# Designing a minibinder for a DUF2267 protein

How can a small helical protein grip a surface where prolines and other nonpolar side chains lie among charges of both signs? It must cover the greasy parts while accommodating the charged groups around them. That is the problem at this site on a DUF2267 domain-containing protein from *Desulfocurvibacter africanus*. The structures and effects described here come from a structural model, so they are plausible predictions that no experiment has verified.

Target sequence: MNFSQFVQRVQERSSAPSREASTTAAISVLTTLSERISRGQRLNLSAQLPNELKPPFMTDDRQEGFGVEEFVRRVQGRCGVEHDEAAALSRAVLGTLNEAIAPGEIDDVASELPKEFDSLLSGNA

Starting binder, 64 residues: MSLKEKIKKAVGGNPSAYYVALMKARSEVQAEMEKSKGDPKEQKRLKKFLKFLQKIMKIVQQLI

The predicted pose of the binder on its target:
Amino acid sequence: MNFSQFVQRVQERSSAPSREASTTAAISVLTTLSERISRGQRLNLSAQLPNELKPPFMTDDRQEGFGVEEFVRRVQGRCGVEHDEAAALSRAVLGTLNEAIAPGEIDDVASELPKEFDSLLSGNA
Amino acid sequence: MSLKEKIKKAVGGNPSAYYVALMKARSEVQAEMEKSKGDPKEQKRLKKFLKFLQKIMKIVQQLI
């Protein structure tokens, strides 16, 4: 899946009004995900993504331990949207991520996350 | 040279990396604004910087 296809799928899975909003959502959600997962998982995901979506994962920052509420709050602030829209964008981007990476890779990501993150991953299509 | 052209030259072939960095910097500025609510002079300075960051971020986003 290339960058344009990824952004288009995010737009199709969400109420984002434009390609620009969908791009902002993709980068914002993936950046927030990168902050919550291990360095090893960051590298694994970046290897399966188009060049434009690798930078969120190319960080040496320590893995943080925040929960799903803080995840959505970060997405909300980064996208400039209301809470429910931030949750919806998070599901749309994570669902598109699942489509873009090899089968079973999303389960490896989920294994690093508290169970409360199922609310963002269960809507994967 | 316009601001957009200067930014295009500075980011080169990696605008996404710059967007991620700017987005994180914006979050830090917003957190500092929250800490300084009792200081109107600092609030004004941070708001001005936040507007600048957002302007640059829009330009960089268009280059992705």

The binder's second helix supplies most of the starting interface. Its S16 hydrogen-bonds to the backbone of target E52, its Y19 rests on target I27, and its A17, V20, M23, K24 and R26 make further contacts. Binder Q61 and I64 also reach the target. All mutations are in the binder, and each step is compared with the current lead, the best design so far.

## Step 1: K24E

K24, in the second helix, forms a salt bridge with target D61. What happens if its charge is reversed?

The variant is predicted to bind much more weakly. It adopts a different pose, with no steady target contact for E24. Repulsion from the target's acidic side chains is a likely cause.

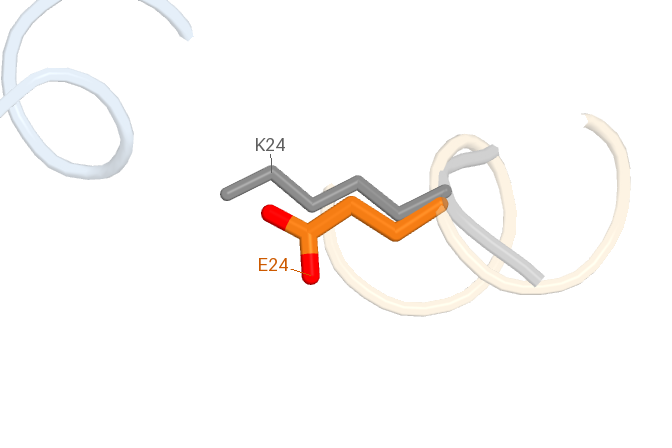
K24E, with the old binder laid onto the new pose and no target residue close enough to draw; in all close-ups the old side chain is gray, the new one orange and target residues blue. Dashes in these pictures mark polar contacts in a single prediction; the discussion ignores those that don't recur across predictions.

## Step 2: S27E

S27, further along that helix, only grazes target R78. How does glutamate fare here?

The mutation is predicted to be advantageous, and the variant becomes the current lead. E27 lies against R78 and forms a salt bridge with it, while binder K24 gains one with target E35. Glutamate probably supplies the reach and charge that serine lacks.

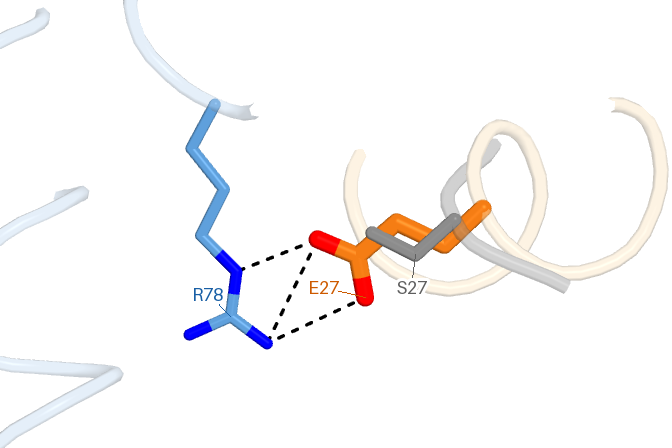
S27E with target R78.

## Step 3: A31R

A31, in the second helix, has no steady target contact. What does a long, positive side chain do?

Arginine is predicted to be tolerated, with little change, and the lead stays. R31 finds no steady partner either, which may explain the indifference.

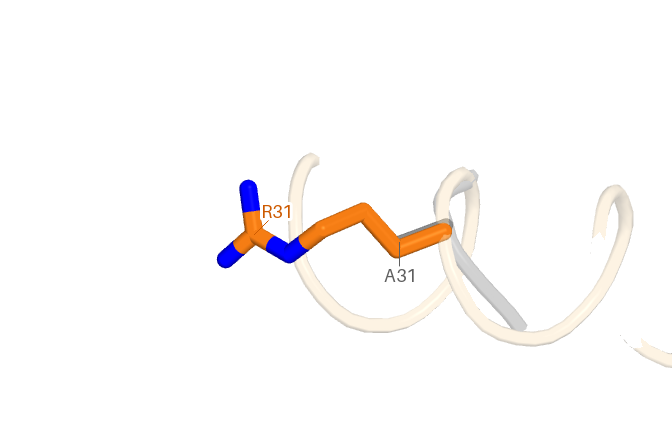
A31R, with no target residue close enough to draw.

## Step 4: A17P

A17 sits near the start of the second helix, against target P55. Can proline take its place?

The prediction is for far weaker binding, with no reliable pose. Proline lacks a backbone NH and has a rigid ring, so it may distort the helix or crowd P55.

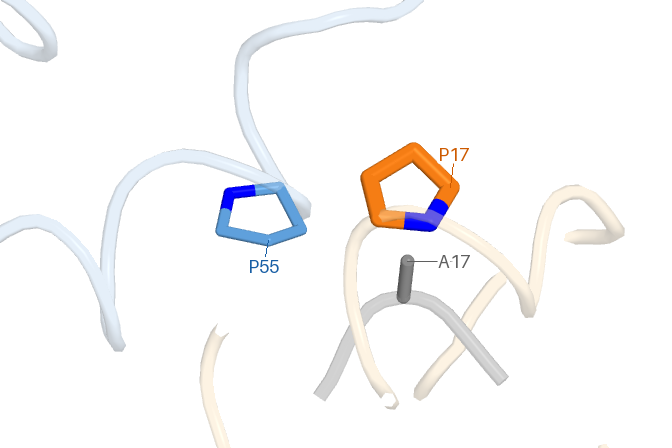
A17P with target P55.

## Step 5: R26M and E27D

R26 hydrogen-bonds to the backbone of target R78, and E27 packs and pairs with the same residue. What follows from methionine at 26 and a shorter acid at 27?

Together they are predicted to be damaging. M26 has no steady contact, and D27 keeps the salt bridge but loses the packing, although binder Y19 gains a hydrogen bond to target T24. Either loss could be responsible.

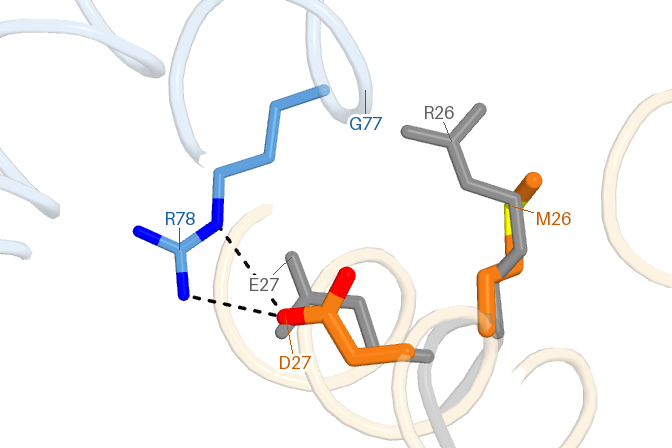
E27D and R26M with target G77 and R78.

## Step 6: K24H and R26A

K24 pairs with target E35, and R26 holds the backbone of target R78. How do histidine and alanine compare?

This variant is predicted to bind more weakly. H24 merely brushes target T31, E35 and R78, A26 has no steady contact, and binder M23 loses its packing on target S28. Both polar anchors are gone, so neither mutation can be blamed alone.

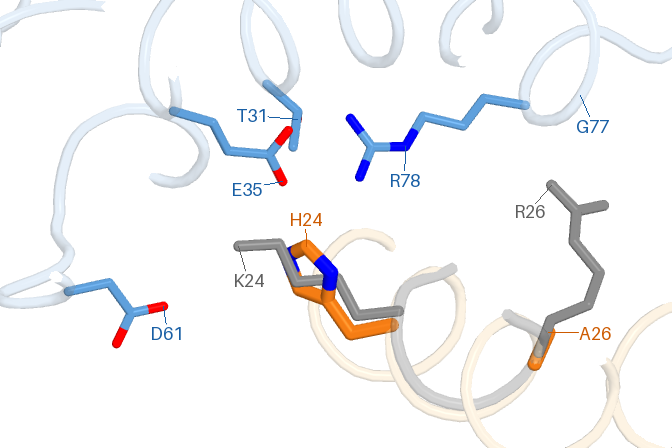
K24H and R26A with target T31, E35, D61, G77 and R78.

## Step 7: V20A

V20, in the second helix, nestles against target P55 and P56. What if it is trimmed to alanine?

The change is predicted to be severely damaging, and the model cannot place the binder with confidence. A lone methyl group probably covers too little of the proline rings.

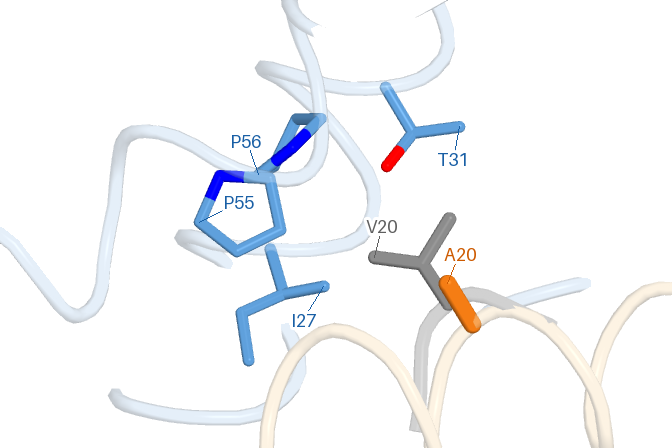
V20A laid onto the earlier design's pose, with target I27, T31, P55 and P56.

## Step 8: M23S

One turn along, M23 lies across target S28, T31 and R78. What does a small polar residue do here?

Predicted binding is much weaker, and no dependable pose emerges. Serine likely offers too little nonpolar surface to replace methionine.

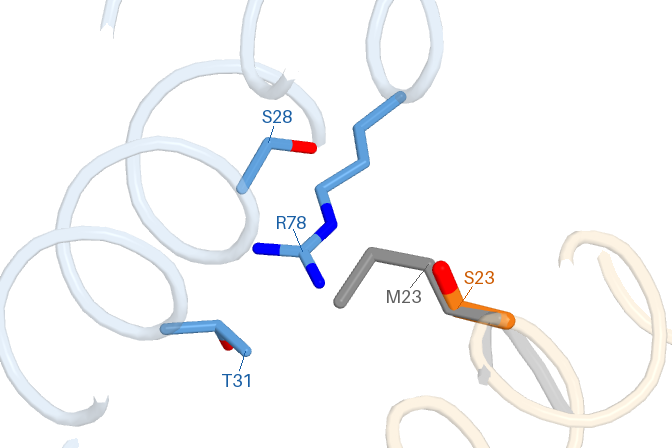
M23S laid onto the earlier design's pose, with target S28, T31 and R78.

## Step 9: Q61L

Q61, in the third helix, hydrogen-bonds to the backbone of target E20 and touches both E20 and target T23. How does leucine compare?

The variant is predicted to bind more tightly and becomes the current lead. L61 gives up the hydrogen bond and packs on T23. Nonpolar contact there may be worth more than a hydrogen bond that competes with water.

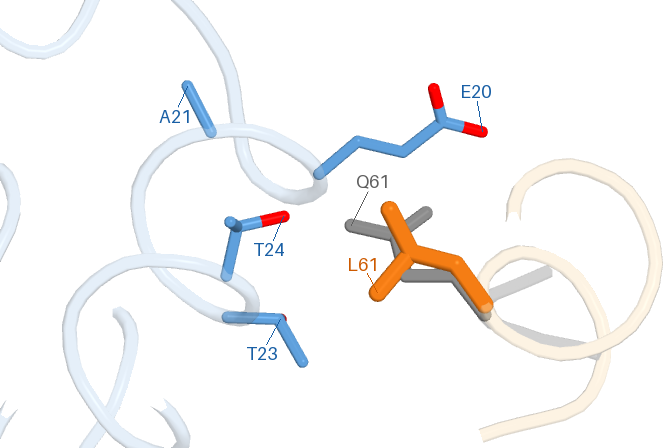
Q61L with target E20, A21, T23 and T24.

## Step 10: R26E and L61Q

R26 binds the backbone of target R78, while L61 rests on target T23. What comes of an acid at 26 with glutamine back at 61?

The pair is predicted to be very damaging. Q61 regains its contacts with target E20, but E26 has no steady partner. The drop exceeds the gain in step 9, suggesting an added cost from R26E, since glutamate cannot donate a hydrogen bond to a backbone carbonyl.

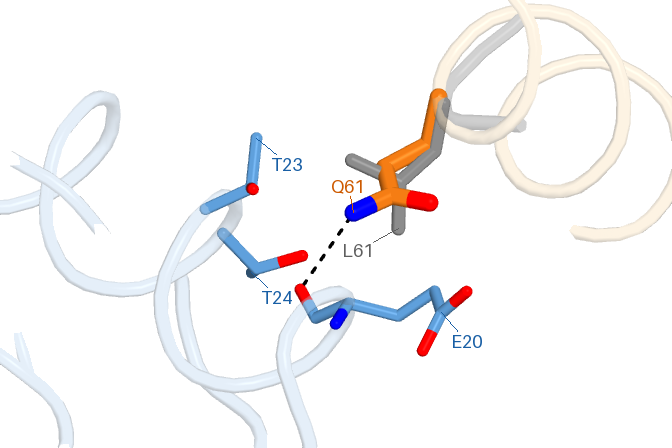
L61Q with target E20, T23 and T24.

## Step 11: M23V and A31R

M23 touches target T31 and R78, and A31 has no steady contact. What happens with valine at 23 and arginine at 31?

The combination is predicted to be advantageous, and both mutations enter the current lead. V23 packs on target R78. R31 now forms a salt bridge with target E70 and leans on target R73, despite the positive charges of R73 and its neighbor R74. Binder Y19 gains packing and a hydrogen bond with target T24, while binder K24 gains contact with target T31 and loses its bridge to target D61.

A31R alone made little difference in an earlier lead, so the smaller valine may let the helix settle and bring R31 within reach. M23V is never tested alone, however, and the credit belongs to the pair.

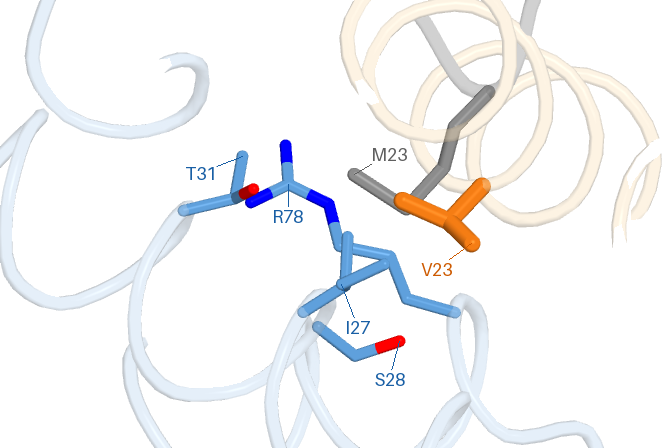
M23V with target I27, S28, T31 and R78.

## Step 12: K24H

K24 now lies on target T31 and pairs with target E35. What does histidine do as a single mutation?

It is predicted to bind far more weakly. H24 only skims target T31, E35 and R78. Binder Y19 loses its hold on target T24, and binder R26 its hydrogen bond to the backbone of target C79. Shorter and mostly uncharged, histidine probably cannot reproduce lysine's salt bridge.

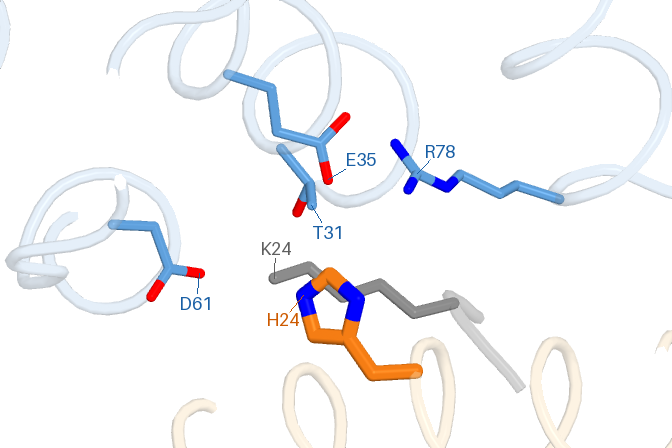
K24H with target T31, E35, D61 and R78.

## Step 13: Q62Y

Q62, in the third helix, makes glancing contact with target E20. How does an aromatic ring fare?

Tyrosine is predicted to be damaging. Y62 has no steady target contact, but losing so faint a touch does not readily explain the result.

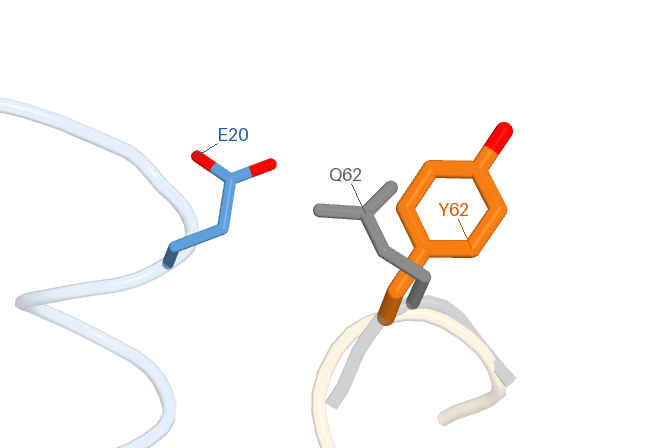
Q62Y with target E20.

## Step 14: K6A

K6, in the first helix, has no steady contact with the target. Does removing its charge matter?

The mutation is predicted to be tolerated, and the lead is unchanged. A6 makes no steady contact either, consistent with a position outside the interface.

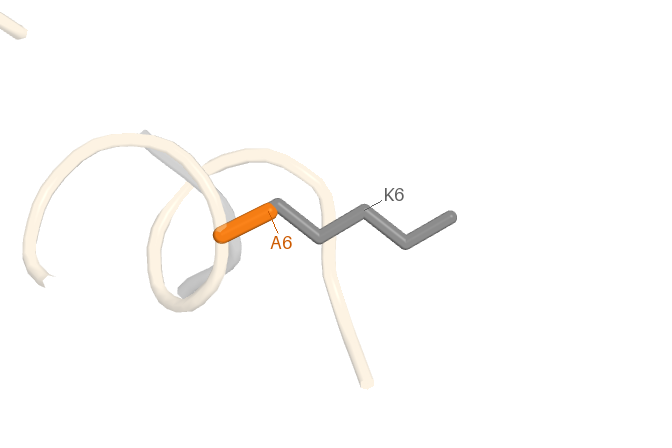
K6A, with no target residue close enough to draw.

## Step 15: M57Q

M57, in the third helix, also lacks steady target contact. What does polar glutamine do there?

The variant is predicted to bind more weakly. Q57 gains no partner, yet binder Y19 loses its contacts with target T24, and binder K24 leaves target T31 and regains its bridge to target D61. The effect appears indirect, perhaps through altered packing between the binder's helices.

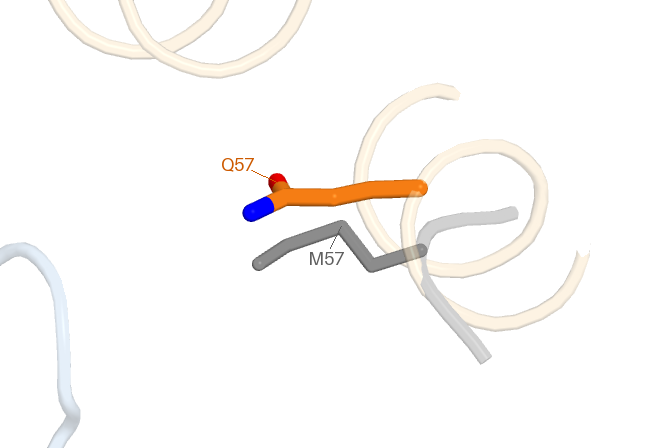
M57Q, with no target residue close enough to draw.

## Step 16: V20L

V20 still sits against target P55 and P56. What if it grows by one carbon?

Leucine is predicted to be strongly damaging. The pose shifts, and L20 meets target F3 and T23 instead. Binder S16 loses contact with P55, and binder Y19 with target T24. Together with V20A, this suggests a snug space suited to valine's size and shape.

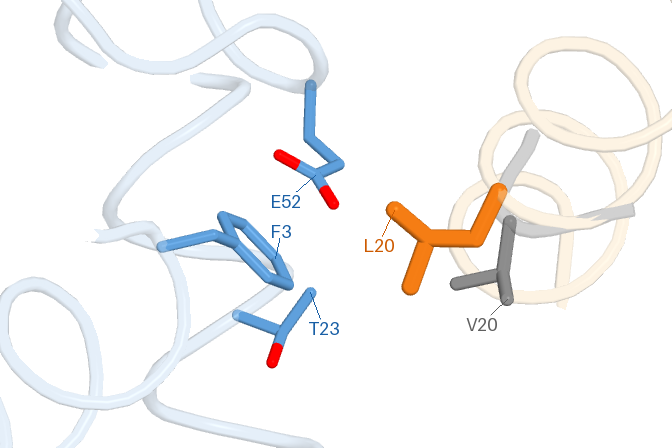
V20L, with the old binder laid onto the new pose, and target F3, T23 and E52.

## Step 17: V23S

V23 packs against target R78. How does serine do in this setting?

Weaker binding is predicted, though the drop is smaller than for M23S. S23 still touches R78, so the contacts alone do not explain it. Both serine results fit a preference for nonpolar surface here.

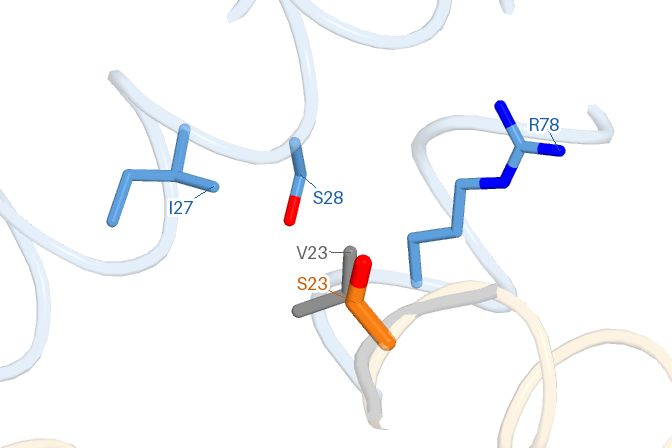
V23S with target I27, S28 and R78.

## The resulting design

The best design is the lead from step 11, carrying M23V, S27E, A31R and Q61L. It is predicted to bind much more tightly than the starting binder, with a confidently modelled interface.

Its sequence: MSLKEKIKKAVGGNPSAYYVALVKAREEVQREMEKSKGDPKEQKRLKKFLKFLQKIMKIVLQLI

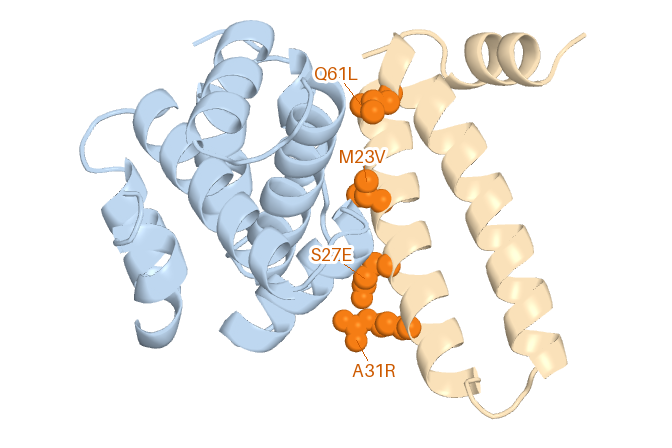
The whole complex, with the target pale blue, the binder pale orange and side chains that differ from the start as orange spheres.

## What this target wants

The predictions favor a closely fitted nonpolar center on the binder's second helix: alanine at 17 and valine at 20 against the target's prolines, and a hydrophobic residue at 23 beside target R78. On the third helix, they favor leucine at 61 against target T23. Binder S16, Y19 and I64 also make contacts, but their preferences are untested.

Around that center, they favor long, charged side chains: lysine at 24 for target E35 and glutamate at 27 for target R78. Arginine at 26 holds the backbone of target R78 and C79, though it is only ever replaced alongside another mutation. Arginine at 31 reaches target E70 when accompanied by V23.

The predictions argue against proline at 17, alanine or leucine at 20, serine at 23, glutamate or histidine at 24, and probably an acid at 26. They also disfavor glutamine at 57 and tyrosine at 62, so even positions with little or no target contact cannot be assumed free to change.